Interviewer: The target is a putative Se/S carrier protein-like domain-containing protein from Holophagaceae.

Target sequence: MLLLATYPSTHAALRAEQRLKAAGFAVDLIPVPRQIRSSCGFCLLVETAGTEGPVRDSGPEGLWTVLDPLPGNPRRRYEPHP

Starting nanobody, numbered sequentially like the target: QVQLVESGGGLVQAGGSLRLSCAASGISISNSRMAWYRQDPGKQRALVARISSSGTAAYDDSVKGRFTISRDNAKNTVHLQMNSLKPEDTAVYYCNAIPLLSDDSYWGQGTQVTVSS

The predicted pose of the binder on its target:
Amino acid sequence: MLLLATYPSTHAALRAEQRLKAAGFAVDLIPVPRQIRSSCGFCLLVETAGTEGPVRDSGPEGLWTVLDPLPGNPRRRYEPHP
Amino acid sequence: QVQLVESGGGLVQAGGSLRLSCAASGISISNSRMAWYRQDPGKQRALVARISSSGTAAYDDSVKGRFTISRDNAKNTVHLQMNSLKPEDTAVYYCNAIPLLSDDSYWGQGTQVTVSS
Repeated sequence: MLLLATYPSTHAALRAEQRLKAAGFAVDLIPVPRQIRSSCGFCLLVETAGTEGPVRDSGPEGLWTVLDPLPGNPRRRYEPHP
Repeated sequence: QVQLVESGGGLVQAGGSLRLSCAASGISISNSRMAWYRQDPGKQRALVARISSSGTAAYDDSVKGRFTISRDNAKNTVHLQMNSLKPEDTAVYYCNAIPLLSDDSYWGQGTQVTVSS
């Protein structure tokens, strides 16, 4: 499952990236999509293999599930992740 | 116009190997998250393997130790080496690209992998 995690600051996002990578997660730092409100301009894409605890412990202010694009539009979509 | 073209699928006996290739055009994969997904009939696509733009790989537990994802930025390709194949690995395999500087996600057409017992 691919999650998008937002953080309260760029420093928090960078720290979370480093910790999650060290814990063996597949993490990418990206600009926050225009569809998502965030306190800073960067967020993480995180691939989970069913274990979300470390992602939640990294201090995100928001989590979203990344959805496949609709037919004919390559744009990623997002829904809030409980 | 972005295209991802998978190749290398086919029929193979259990215990055998296949190497899938994904050739990208219209984007550079050097700044993209690249992944292989599988799809079973009537189900959503499931992650098999992904490789970050920096080359860090992650795998579904069912394929760890058997499959290896790799990227070749100079050739704009990504590969999935599939060893010790099992009948349950039978699926359509899709290449996925997420360019990190855009809001887009791209999918290939898929390549069939069939593992006979």

Designer: Every structure and binding outcome here is computed, not measured.

Interviewer: In the binder's CDR3, I98 rests against target R76, and S102 hydrogen-bonds to it through the backbone. Would I98Q with S102T be an upgrade for binding?

Designer: Yes, a predicted upgrade, so both changes stay. Each keeps its contact, but the pose shifts: binder R33 gains a salt bridge to target D28, and binder Y37 a hydrogen bond to target D68, while a few other contacts lapse. The repositioning may explain the gain.

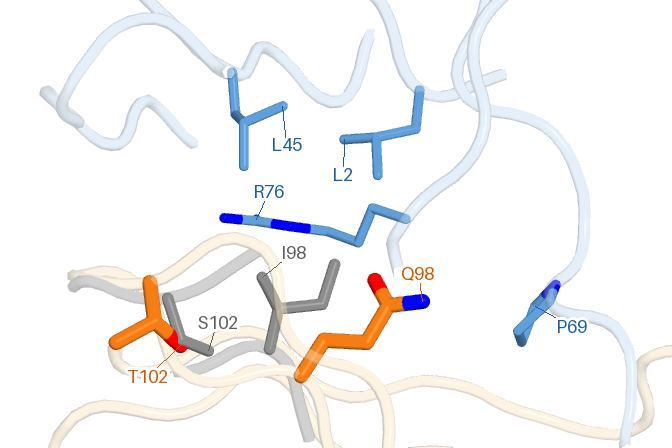
I98Q and S102T near target L2 and R76, with old side chains gray, new ones orange and target residues blue. The close-ups each come from a single predicted structure, whose polar contacts are dashed; the text goes by what most predictions agree on, which may be fewer bonds.

Interviewer: Binder R33 in CDR1 touches target L2 and pairs with D28 and E47. In CDR2, R50 now pairs with target E47, which A58 grazes. Would ordering R33Q, R50F and A58S give me a better binder?

Designer: No, a far worse one is predicted, with no reliable placement on the target. Removing two positive charges opposite acidic residues is a plausible cause.

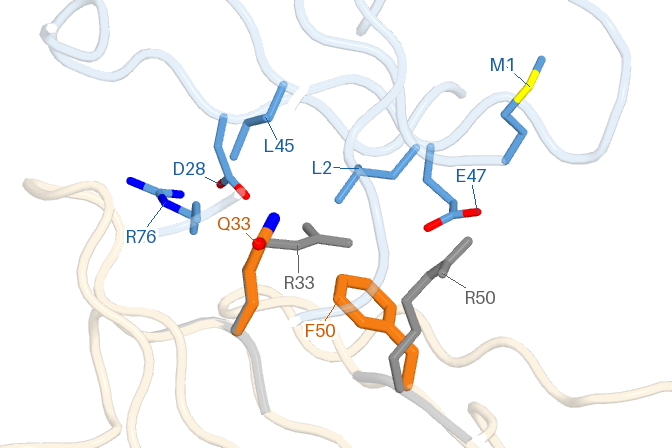
R33Q and R50F overlaid on the earlier pose, near target L2, D28 and E47.

Interviewer: Next are S53R, L100E, T102S and D104G. Binder S53 hydrogen-bonds to target D28, L100 lies against D28 and I30, T102's backbone bonds to R76, and D104 pairs with R75. Weaker binding than the best design so far, or stronger?

Designer: Much weaker, by prediction, and the pose becomes uncertain. Glutamate at 100 would put a negative charge beside target D28, though any of the four changes could contribute.

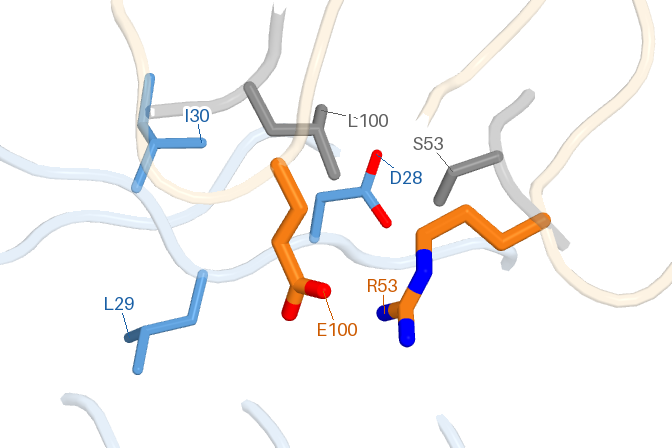
L100E and S53R near target D28 and I30.

Interviewer: Binder R33 still pairs with target D28 and E47, T56 touches A26, A58 grazes E47, and D104 pairs with R75. What is the impact of R33L, T56I, A58R and D104E?

Designer: Positive, the prediction says, and all four carry forward. L33 meets target L45, I56 keeps A26, R58 leans on E47, and E104 only skims the target loop. So those salt bridges are dispensable in this combination. Leucine against leucine may compensate by burying nonpolar surface.

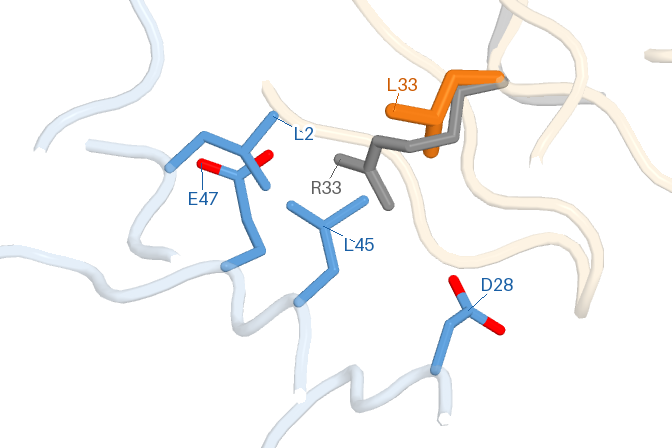
R33L near target L2, D28, L45 and E47.

Interviewer: Now I56Y, N96L, D103I and S105V. Binder I56 touches target A26, N96 brushes P69, and S105 shares a backbone bond with P74. D103 hydrogen-bonds to target Q35 and Y78 and forms a salt bridge with R76. Is this variant a stronger binder or a weaker one?

Designer: A far weaker one, as modelled. Y56 keeps target A26, and L96 and V105 press on P69. I103 retains a backbone bond to target R76 but cannot make aspartate's side-chain bonds, which probably outweighs the added packing.

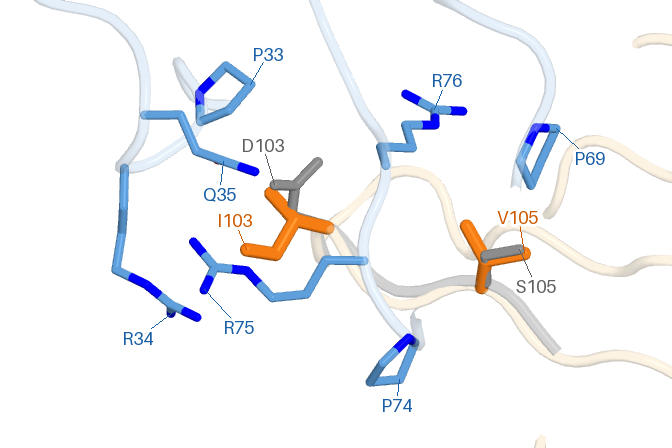
D103I and S105V near target P33, Q35, P69 and R76.

Interviewer: Binder R50 touches target L2 and pairs with E47, I56 sits on A26, and P99's backbone bonds to R76. Is the R50Y, I56T and P99N variant predicted to bind more strongly?

Designer: No, far more weakly, with no trustworthy pose. Threonine at 56 worked earlier, so I suspect the lost salt bridge or the change at 99.

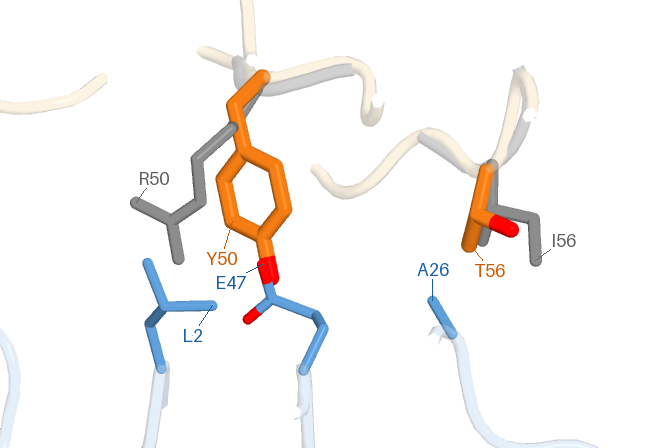
R50Y and I56T overlaid on the earlier pose, near target L2, A26 and E47.

Interviewer: Suppose someone swaps in L33Y, L100Y, L101F and D103E. Binder L33 meets target L45, L100 covers D28 and I30, L101 brushes P31, and D103 holds Q35, R76 and Y78. An upgrade?

Designer: No, a large predicted downgrade. Y33 and Y100 hydrogen-bond to target E47 and D28 respectively, and F101 rests on P31. But the longer E103 turns toward target R34 and Q35, giving up the salt bridge and Y78, and binder S53 and T102 lose their hydrogen bonds. Bulkier side chains may be displacing better contacts.

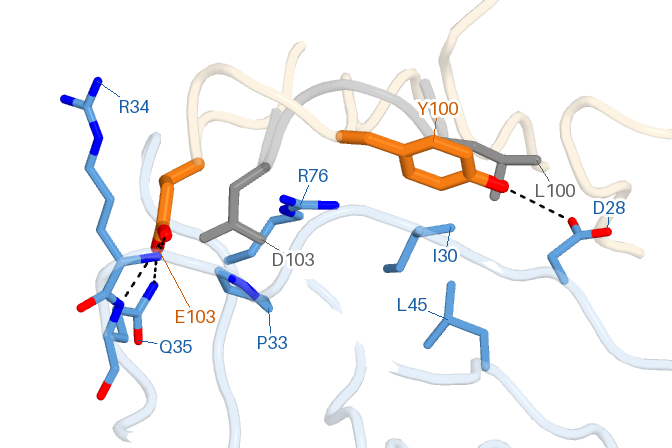
D103E and L100Y near target D28, I30, R34, Q35 and R76.

Interviewer: Binder I56 touches target A26, R58 leans on E47, and S105 bonds to P74's backbone. Would ordering I56V, R58S and S105N get me a better binder?

Designer: No, it is expected to be worse. V56 keeps target A26, S58 hydrogen-bonds to E47, and N105 adds bonds to the backbone of N73 and P74. These contacts don't explain the decline.

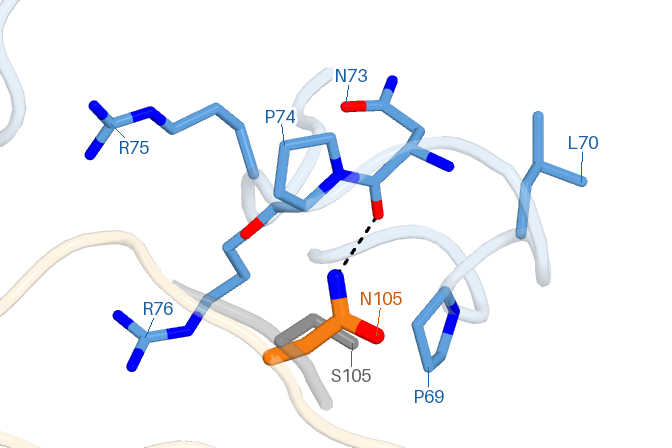
S105N near target P69, N73 and P74.

Interviewer: Take R58W and D103N, with binder R58 against target E47 and D103 holding Q35, R76 and Y78. Weaker than the best design so far, or stronger?

Designer: Weaker, in the prediction. W58 still touches target E47. N103 keeps the backbone bond and the hydrogen bond to target Y78, but loses Q35 and the salt bridge. Asparagine is nearly aspartate's shape, which hints that charge matters here, though R58W may share the cost.

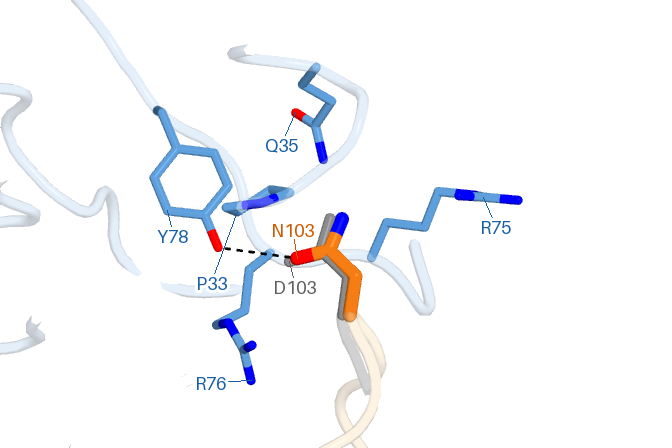
D103N near target Q35, R76 and Y78.

Interviewer: How would you describe the impact of L100Y, L101W, D103W and E104D? Binder L100 covers target D28 and I30, D103 has its polar network, and L101 and E104 barely reach the target.

Designer: Strongly negative, as computed. Y100 hydrogen-bonds to target D28, while W101 and D104 remain peripheral. W103 lies against target Q35, R76 and Y78 without side-chain bonds, and binder S53 and T102 again lose theirs. Aromatic bulk seems a poor substitute for those polar contacts.

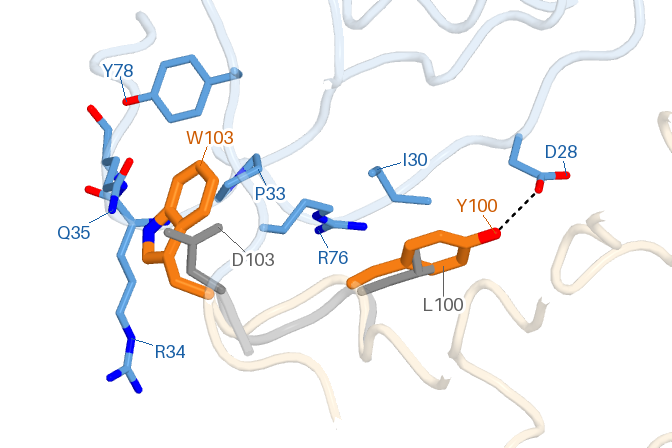
D103W and L100Y near target D28, Q35, R76 and Y78, with the old binder overlaid on the new pose.

Interviewer: Binder L33 meets target L45, and P99's backbone bonds to R76. Do L33E and P99V make a stronger binder or a weaker one?

Designer: A much weaker one is predicted, without a dependable pose. Glutamate at 33 would sit near target D28 and E47, so repulsion is plausible, but the valine's effect can't be separated out.

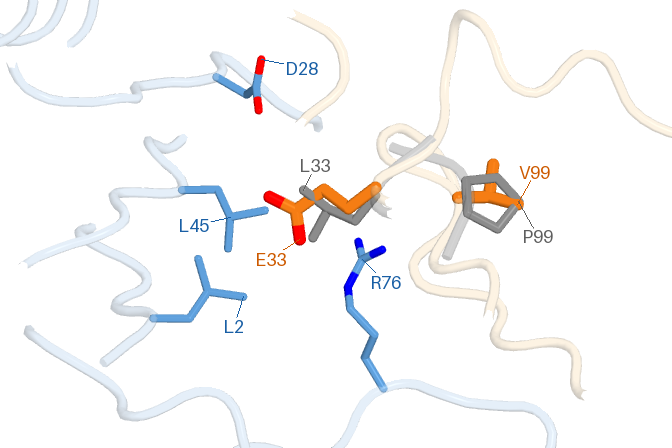
L33E and P99V overlaid on the earlier pose, near target D28, L45 and R76.

Interviewer: Binder R50 pairs with target E47, and S53 hydrogen-bonds to D28. Is R50G with S53T predicted to bind more strongly?

Designer: No, far more weakly, and its position is unresolved. Threonine keeps a hydroxyl, whereas glycine removes the whole side chain, so R50G is the likelier cause.

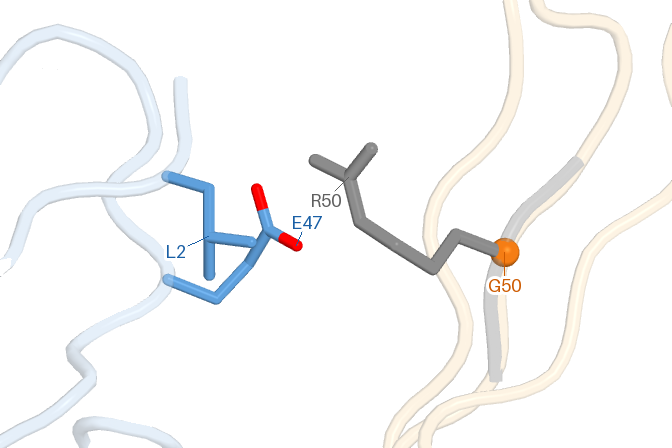
R50G overlaid on the earlier pose, near target L2 and E47.

Interviewer: Suppose L33T and R50S replace the binder residues touching target L45, L2 and E47. Is that an upgrade?

Designer: No, a steep predicted downgrade, with no convincing pose. Two small polar residues probably supply neither the nonpolar cover nor the charge this patch favors.

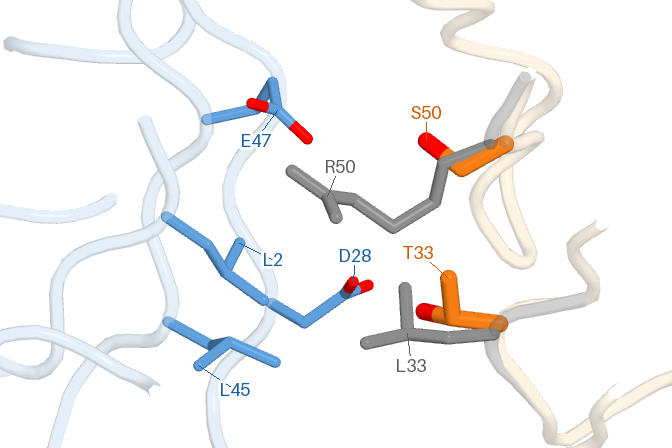
R50S and L33T overlaid on the earlier pose, near target L2, L45 and E47.

Interviewer: Would ordering R50G with I56P give me a better binder? Those binder positions currently meet target L2 and E47, and A26, respectively.

Designer: No, a far worse one by prediction, which can't be placed reliably. The salt bridge is impossible, and proline may also distort CDR2.

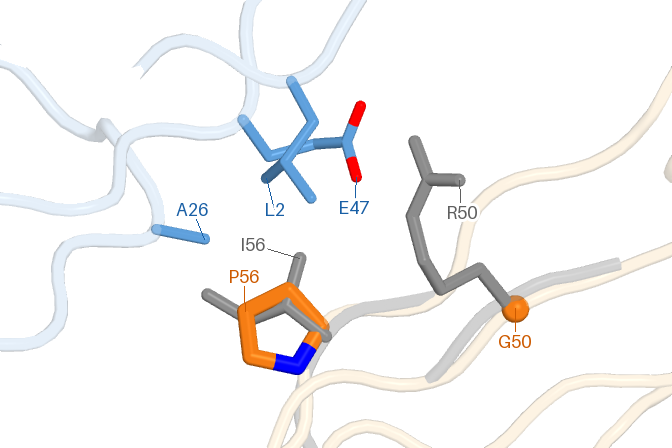
R50G and I56P overlaid on the earlier pose, near target L2, A26 and E47.

Interviewer: And R50Y with L101M, where binder R50 pairs with target E47 and L101 skims P31? Weaker or stronger?

Designer: Much weaker, as modelled, again with an uncertain pose. Since L101 makes so little contact, suspicion falls on losing the arginine, whose charge tyrosine cannot supply.

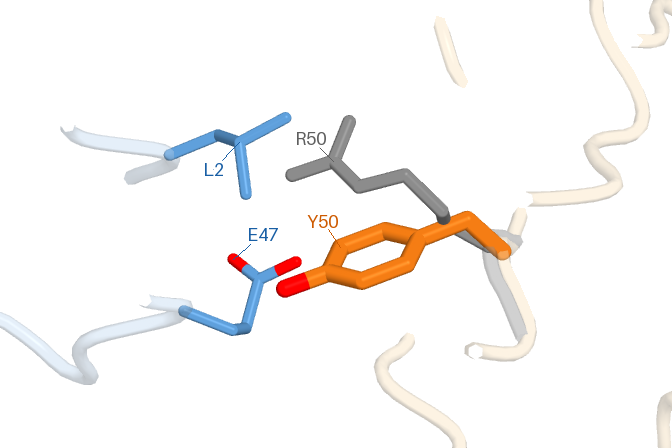
R50Y overlaid on the earlier pose, near target L2 and E47.

Interviewer: Binder S54 has no steady contact, R58 leans on target E47, and P99's backbone bonds to R76. What is the impact of S54D, R58V and P99S?

Designer: Strongly positive, the prediction says, so all three stay. D54 forms a salt bridge with target K21, V58 nestles among F25, A26, E47 and A49, and S99 keeps the backbone bond. Binder L47 gains contact with target E47 and A49, while binder Y37 lets go of D68 and P69. The new charge pair and snugger packing probably both help, though neither is tested alone.

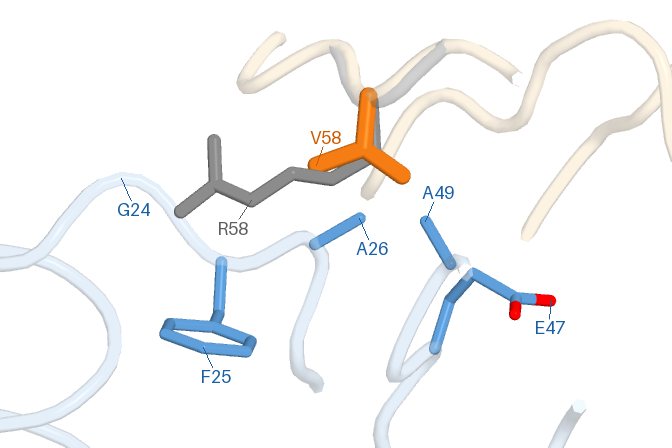
R58V near target F25, A26, E47 and A49, with the old binder overlaid on the new pose.

Interviewer: Which design is best overall?

Designer: That last variant, which has a confidently modelled interface and is predicted to bind far better than the start.

Its sequence: QVQLVESGGGLVQAGGSLRLSCAASGISISNSLMAWYRQDPGKQRALVARISSDGIAVYDDSVKGRFTISRDNAKNTVHLQMNSLKPEDTAVYYCNAQSLLTDESYWGQGTQVTVSS

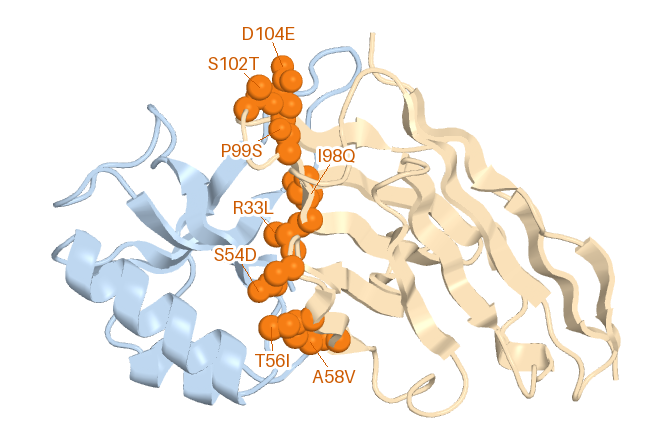
The final complex, with the target pale blue, the binder pale orange and side chains that differ from the start as orange spheres.

Interviewer: What does this target want from a binder?

Designer: Changes always come in groups, so single positions are inferences. The predictions most consistently favor arginine at binder 50, facing target E47, and aspartate at 103, facing target R76 and Y78. Every variant replacing either fares worse.

Around those, they favor moderately sized nonpolar side chains: L33 against target L2, I56 and V58 around target F25, and L100 over target I30. Binder S53 offers target D28 a hydroxyl, and D54 offers target K21 a negative charge. CDR3 should keep its backbone bonds to target P74 and R76.

They argue against acids at binder 33 or 100, near the target's own acids, and against large aromatics at 33, 56, 58, 100, 101 or 103. Extra contacts do not seem to repay losing the two central salt bridges.